Client: The target is fungal prefoldin subunit 4: MELLPEGQTNTTTEVTWEDQQKINKFSTLVTAKDDYISELEKAKSEKEYLDDLALELELVDDEEKINYKIGEAFVLLKATDAVARIEKENEDLDSKISNLESKIEELDETLNELKVQLYAKFGKNINLER

The starting minibinder is: SNDELAEEFEEIFEDFLEIVEDPNIDLSEDELKAMLVAVVSIMLIIIHDPPFSYKQKSVLMKLGKFVIRRIKARLKEAEEEEEEEEQ

In silico complex, binder last:
Amino acid sequence: MELLPEGQTNTTTEVTWEDQQKINKFSTLVTAKDDYISELEKAKSEKEYLDDLALELELVDDEEKINYKIGEAFVLLKATDAVARIEKENEDLDSKISNLESKIEELDETLNELKVQLYAKFGKNINLER
Amino acid sequence: SNDELAEEFEEIFEDFLEIVEDPNIDLSEDELKAMLVAVVSIMLIIIHDPPFSYKQKSVLMKLGKFVIRRIKARLKEAEEEEEEEEQ
């Protein structure tokens, strides 16, 4: 953005402290949104993989032992217990996905408000392309 | 390294596939179930292991699913043979 002497038109207006804070906030929230989208994609992918494996475990006798990671350790579980663990992980992933979707929606609303305010003041003198 | 580990898992899945697809290897139902457990356990490691990239996980999981599908085909044959003997 280019600076003009005080009192100039809105095509080349002075950048106030408040304007600078809005520009910084916009950039920060875009980065945060991108991070949430990346986390959302990972959570959805993990859920799909776990759903697939739960179906495959239906072919295994209920008493067969499966290596399952709990914390940093692998534990031998019955196939039925492994399925129950997968279902619990999927419930946790559903909550995580819902939470991430809500955060992204909230960020989109805030980003749109900032975009409208900044374009209203600076017009073509600012690029908030997304 | 993560690339070396991913290559090792790919090789393991390919080895399982060679065994399952070899018509000269006679696999019992118990052996097929043991292979299924092993493949599923490895896939659970891949899902929970944070060092793998998104692309590495996708490739490994697709390969593992293919191996499972081939094991299931052999298991279905074994189960059908057992049912025929009991009748």

Consultant: All structures and binding effects discussed here are computed, not measured.

Client: What does L44→Y/I45→L, in the binder's helix 2, do?

Consultant: Predicted affinity falls. Binder L44 rests against target L53 and Y68. Tyrosine keeps both, reaches target L50 and K69, and hydrogen-bonds to E89 and the K69 backbone. Position 45 touches target F74 either way, but binder H48 loses target Y68. The larger ring may disturb its neighbour, although the two substitutions cannot be judged separately. The starting design stays as the template.

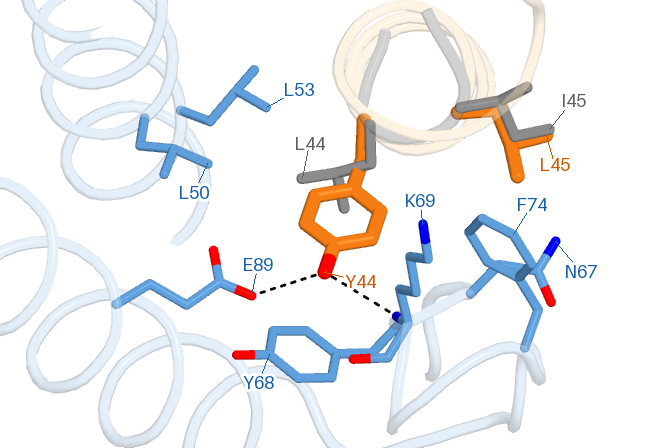
L44→Y/I45→L near target L53, Y68, K69 and F74, with old side chains gray, new ones orange and target residues blue. Here and below, any dashes link polar atoms that lie close in one sampled model; a bond that most other predictions lack is treated as absent in the text.

Client: And L44→F with M61→L, in helix 3?

Consultant: This mutant comes out behind in the prediction. The template sets L44 against target L53 and Y68, and M61 against target Y49. Both replacements are hydrophobic, so shape may be the difficulty, but the mutant's placement is too uncertain to say which contacts survive.

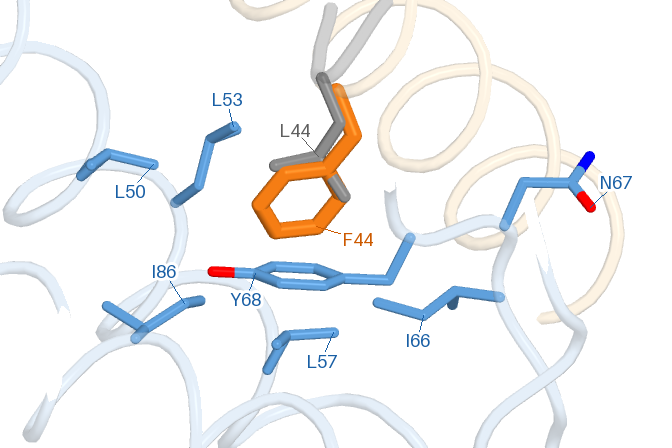
L44→F among target L53, L57, Y68 and I86.

Client: How about V37→L/S41→L, both in helix 2?

Consultant: Predicted binding is weaker. Binder V37 originally touches target V60 and I66, while S41 hydrogen-bonds to the backbone of target N67, which a leucine side chain cannot do. The binder shifts: L37 meets target E64, I66 and A79, and L41 meets target L77 and A82. Binder L44 gains target I86, but L44 and H48 leave target Y68, and I45 leaves target F74. The added bulk plausibly pushes the helix out of its seat.

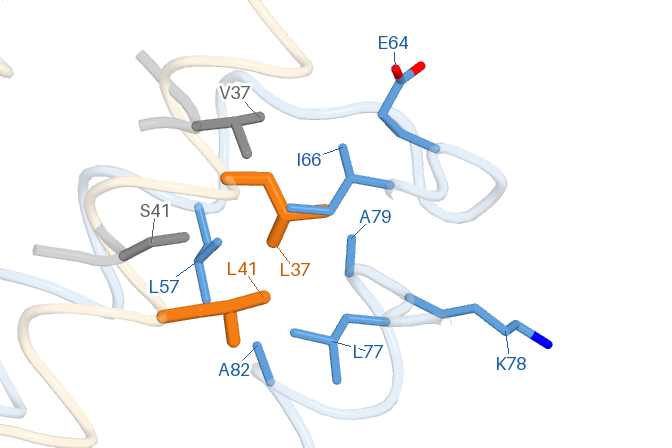
V37→L/S41→L with target E64, I66, L77, A79 and A82.

Client: What happens with I47→V alone, further along that helix?

Consultant: Predicted affinity is about the same. Isoleucine lies against E46, Y49 and L50 on a target helix, and the shorter valine keeps Y49 and L50. The contact with E46 therefore seems to add little. The template keeps I47.

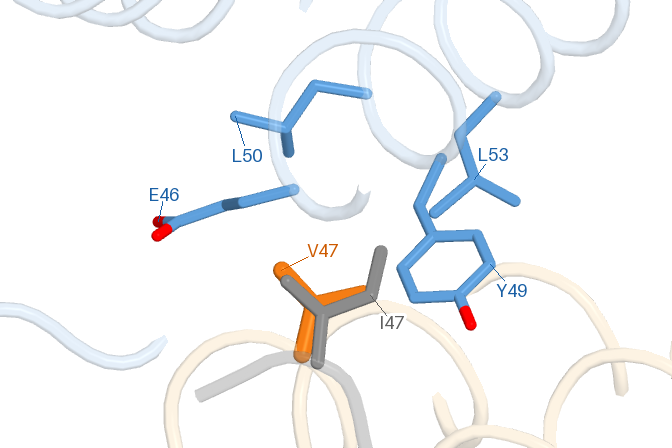
I47→V beside target E46, Y49 and L50.

Client: What about A34→K, early in helix 2?

Consultant: Predicted affinity rises, and this mutant becomes the template. Neither alanine nor lysine makes a lasting contact with the target here, so the contacts do not explain the gain. A positive charge might suit the acidic target surface from a distance, but that is conjecture.

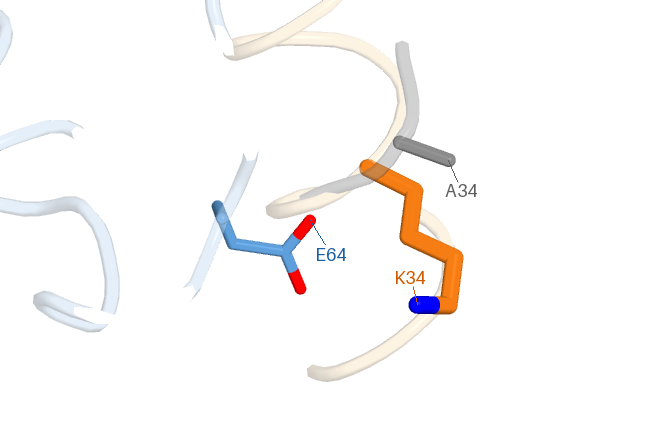
A34→K shown with target E64.

Client: And I45→K, also in helix 2?

Consultant: Predicted binding is essentially unchanged, so the template keeps I45. Lysine still leans on target F74, presumably through the hydrocarbon part of its side chain, while binder S41 loses its hydrogen bond to the target N67 backbone. Position 45 apparently does not require a branched hydrophobic residue.

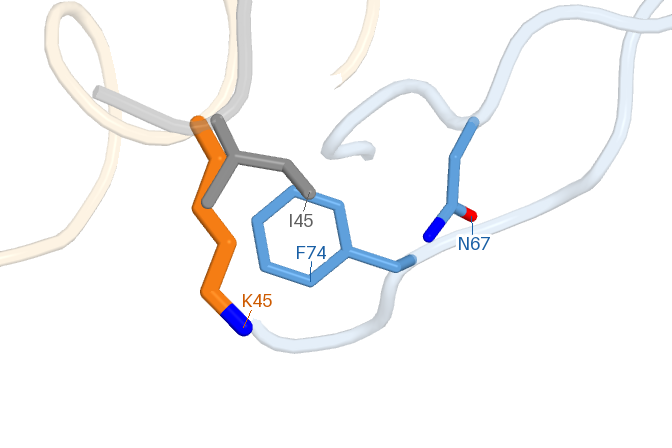
I45→K next to target N67 and F74.

Client: How does S41→Q/H48→V fare on the same helix?

Consultant: It is predicted to destabilize the complex. Glutamine preserves the bond to the target N67 backbone and also rests against that residue. Binder H48, however, touches target Y68, K69 and E89 and hydrogen-bonds to E89, whereas valine retains only K69. Binder L44 also trades target Y68 for I86. Losing histidine's polar ring is a likely cost, though glutamine may contribute.

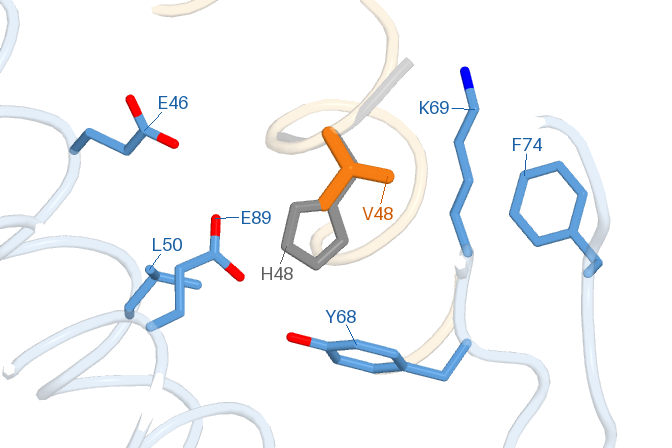
H48→V near target Y68, K69 and E89.

Client: What of L44→E/Y54→Q, spanning helices 2 and 3?

Consultant: The pair lowers predicted affinity. Glutamate keeps leucine's contacts with target L53 and Y68 and adds a hydrogen bond to the K69 backbone, but placing a charge in such oily surroundings is probably costly. Binder Y54 lies against target K42 and S45 and hydrogen-bonds to S45, while glutamine only grazes that area. Binder M43 also loses target L53, and I47 loses target E46.

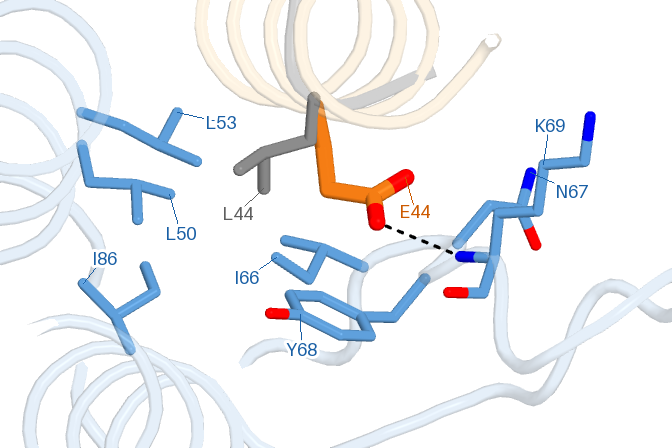
L44→E among target L53, Y68 and K69.

Client: And L44→W/K65→H, in those same two helices?

Consultant: Predicted binding is far weaker. In the template, L44 fits against target L53 and Y68, and binder K65 forms a salt bridge with target D52. Tryptophan may be too large for that space, and a mostly neutral histidine would replace lysine's charge poorly. Both ideas are inferences, since no reliable bound arrangement emerges for the mutant.

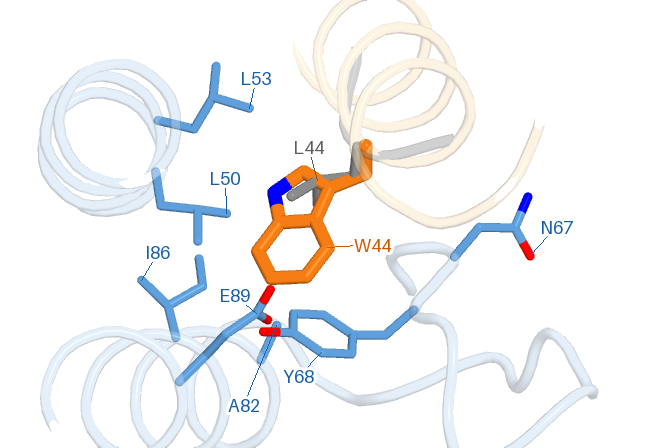
L44→W, laid onto the earlier design's pose, near target L53, Y68 and I86.

Client: What does I45→V do by itself?

Consultant: It comes out level with the template in the prediction and is not carried forward. Valine is one carbon smaller than isoleucine yet still reaches target F74, which suggests that this contact does not need the extra bulk.

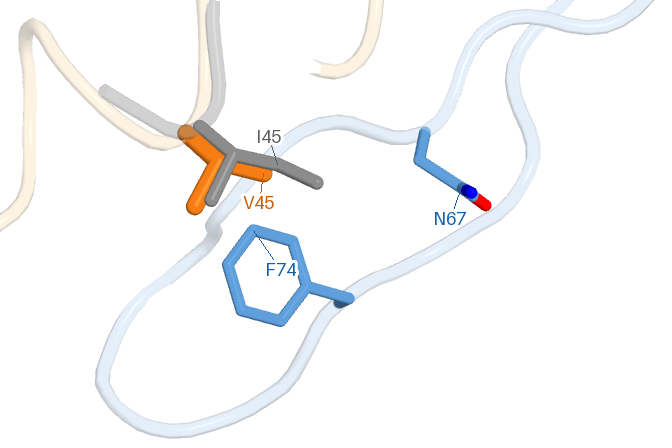
I45→V beside target N67 and F74.

Client: How about S41→H/M61→I?

Consultant: Predicted affinity falls sharply. The small serine that bonds to the target N67 backbone becomes a ring, and the flexible methionine on target Y49 becomes a stiffer, branched residue. Either could spoil the fit, but the mutant has no dependable placement from which to read new contacts.

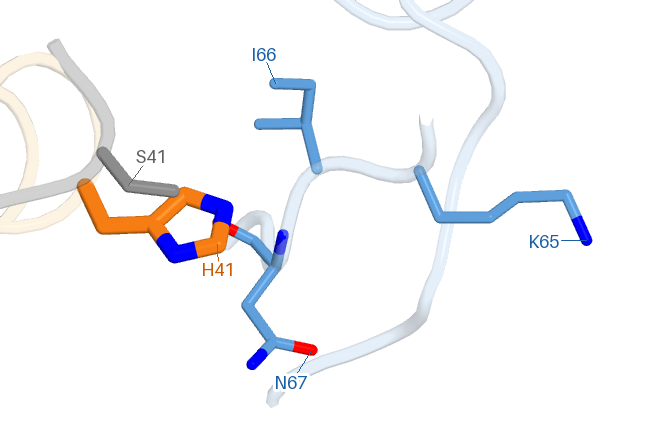
S41→H by target K65, I66 and N67.

Client: What happens with S58→I/K72→Y, both in helix 3?

Consultant: The prediction puts this mutant behind the template. Position 58 only brushes target Y49, before and after. Binder K72 makes a salt bridge with target E56 and touches target L59. Tyrosine contacts both, but offers a neutral hydrogen bond in place of the charge pair, which may account for the drop. Binder K65 also loses its packing against target D52.

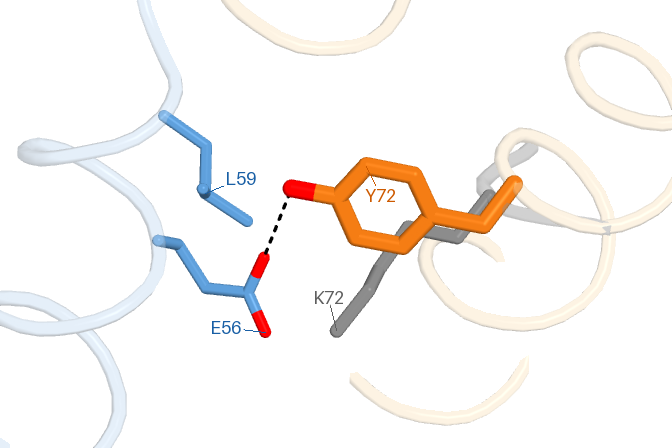
K72→Y with target E56 and L59.

Client: And M61→I/K72→N, on that helix too?

Consultant: Together they are predicted to destabilize the complex greatly. Isoleucine still meets target Y49, as methionine does. Asparagine hydrogen-bonds to target E56, but gives up the salt bridge and the contact with target L59. Lysine's length and charge thus appear useful, although both mutants carrying M61→I fare very badly, so that substitution may share the blame.

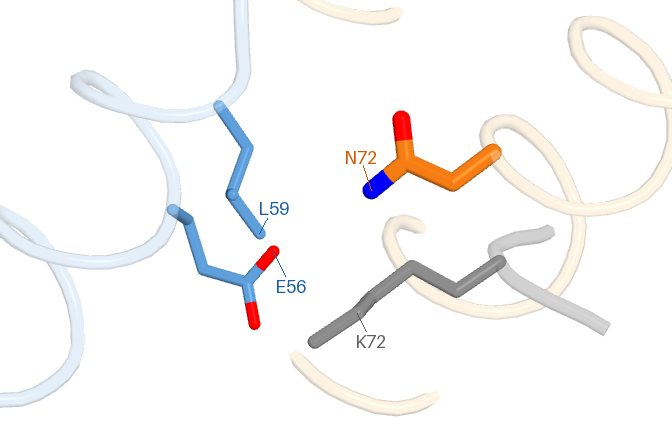
K72→N near target E56 and L59.

Client: What about V37→A/P51→E, in helix 2 and the loop after it?

Consultant: Predicted binding is stronger, and both substitutions join A34→K in the template. Binder V37 touches target V60, E64 and I66, and alanine keeps V60 and E64. Position 51 has no persistent target contact in either form. Binder D30 now sits near target D61, a pairing of like charges that would normally be unfavorable. The contacts offer no clear explanation; a smaller residue may let the helix settle, or the loop may benefit from losing proline.

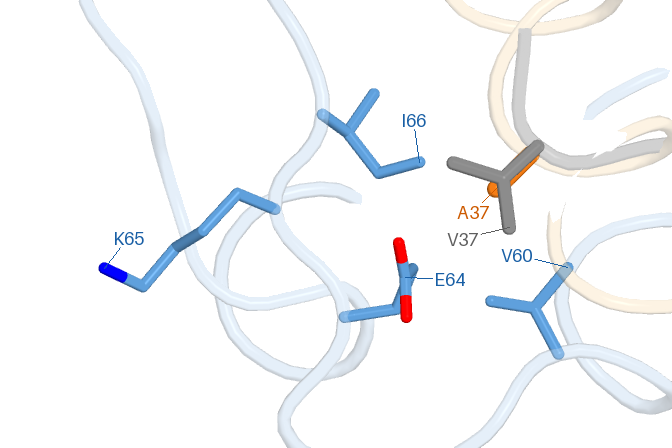
V37→A beside target V60, E64 and I66.

Client: How does E8→I/I45→A, in helices 1 and 2, turn out?

Consultant: It comes out ahead in the prediction and becomes the template. Neither residue at position 8 has a steady partner on the target. Binder I45 touches target N67 and F74, and alanine keeps only F74. Binder S41 now packs against target N67 and L44 reaches target I86, while H48 loses a backbone hydrogen bond with target K69 and its contact with F74. Less bulk may let helix 2 sit closer to the target strands, but an effect of E8→I on the binder's own fold cannot be excluded.

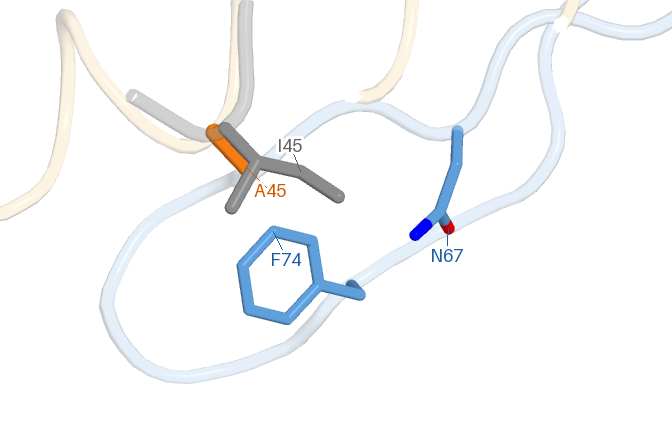
I45→A next to target N67 and F74.

Client: And L44→H/I47→W, in helix 2?

Consultant: There is a large fall in predicted affinity. Binder L44 contacts target L53, Y68 and I86. Histidine keeps only Y68 of these and turns to target Y49, K69 and F74, hydrogen-bonding to Y49 and the K69 backbone. At 47, tryptophan keeps target Y49, touches S45 and bonds to E46, but abandons L50. Binder V40 and M43 both lose target L53, and H48 loses target Y68. The new hydrogen bonds seem poor compensation for the lost hydrophobic packing.

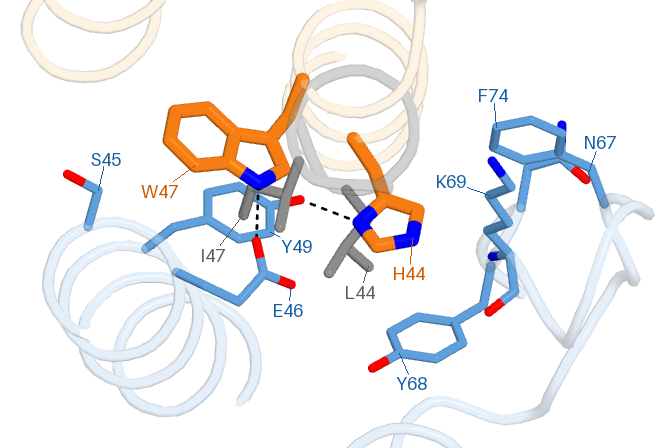
L44→H/I47→W with target S45, E46, Y49, Y68, K69 and F74.

Client: What does H48→E/S58→R do?

Consultant: That mutant lands far behind in the prediction. Binder H48 rests on target Y68, K69 and E89 and hydrogen-bonds to E89. Glutamate loses those contacts and puts a negative charge close to target E46 and E89. Arginine at 58, like serine, merely skims target Y49, so repulsion at 48 is the likelier cause, though it is not tested alone.

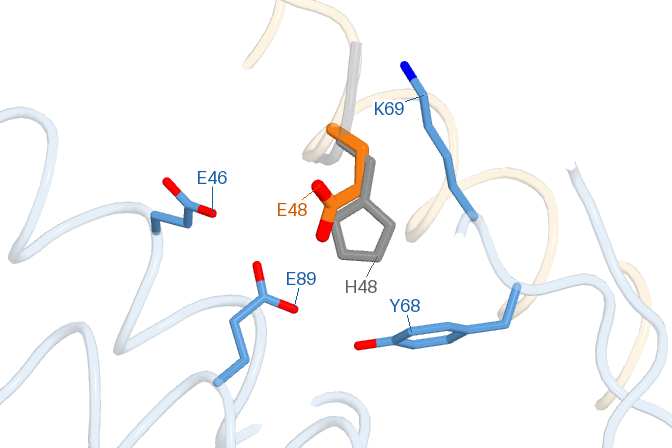
H48→E among target E46, Y68, K69 and E89.

Client: Which design is best overall?

Consultant: The one carrying E8→I/A34→K/V37→A/I45→A/P51→E. Its predicted binding is far stronger than that of the starting design, and its interface is modelled with confidence.

Its sequence is: SNDELAEIFEEIFEDFLEIVEDPNIDLSEDELKKMLAAVVSIMLAIIHDPEFSYKQKSVLMKLGKFVIRRIKARLKEAEEEEEEEEQ

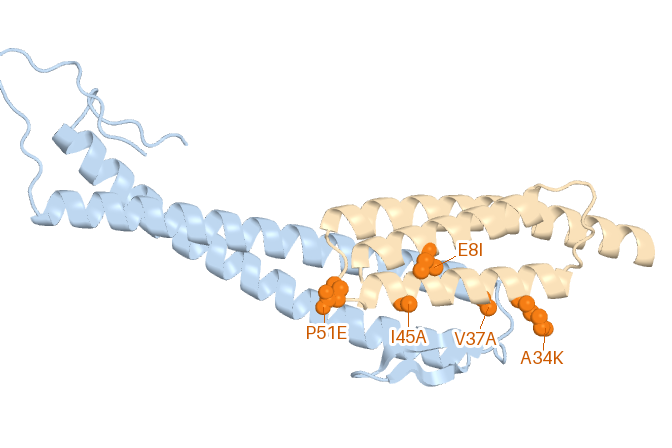
The whole final complex, with the target pale blue, the binder pale orange and side chains that differ from the start as orange spheres.

Client: So what does this target want from a binder?

Consultant: The predictions favor a hydrophobic face of moderately sized side chains on helix 2. Binder L36, V40, M43, L44 and I47 cover target Y49, L50, L53, L57, L59, V60, Y68 and I86. Beside them, a small S41 bonds to the target N67 backbone and H48 bonds to target E89. On helix 3, Y54 lies against target K42 and S45, M61 against target Y49 and I68 against target E56, while binder K65 and K72 pair with target D52 and E56.

The predicted gains leave all those residues in place. Alanine suits binder positions 37 and 45, although each arrives with a second substitution, and 45 also tolerates valine or lysine. Only A34→K is shown to help on its own, and it does so without a steady contact.

The predictions disfavor rings or a negative charge at binder position 44, larger residues at 41, valine or especially glutamate at 48, and replacing M61 or the lysines at 65 and 72. Each of those warnings rests on paired substitutions, with the most repeated evidence at 44. There, the predictions favor keeping leucine's hydrophobic fit over adding hydrogen bonds.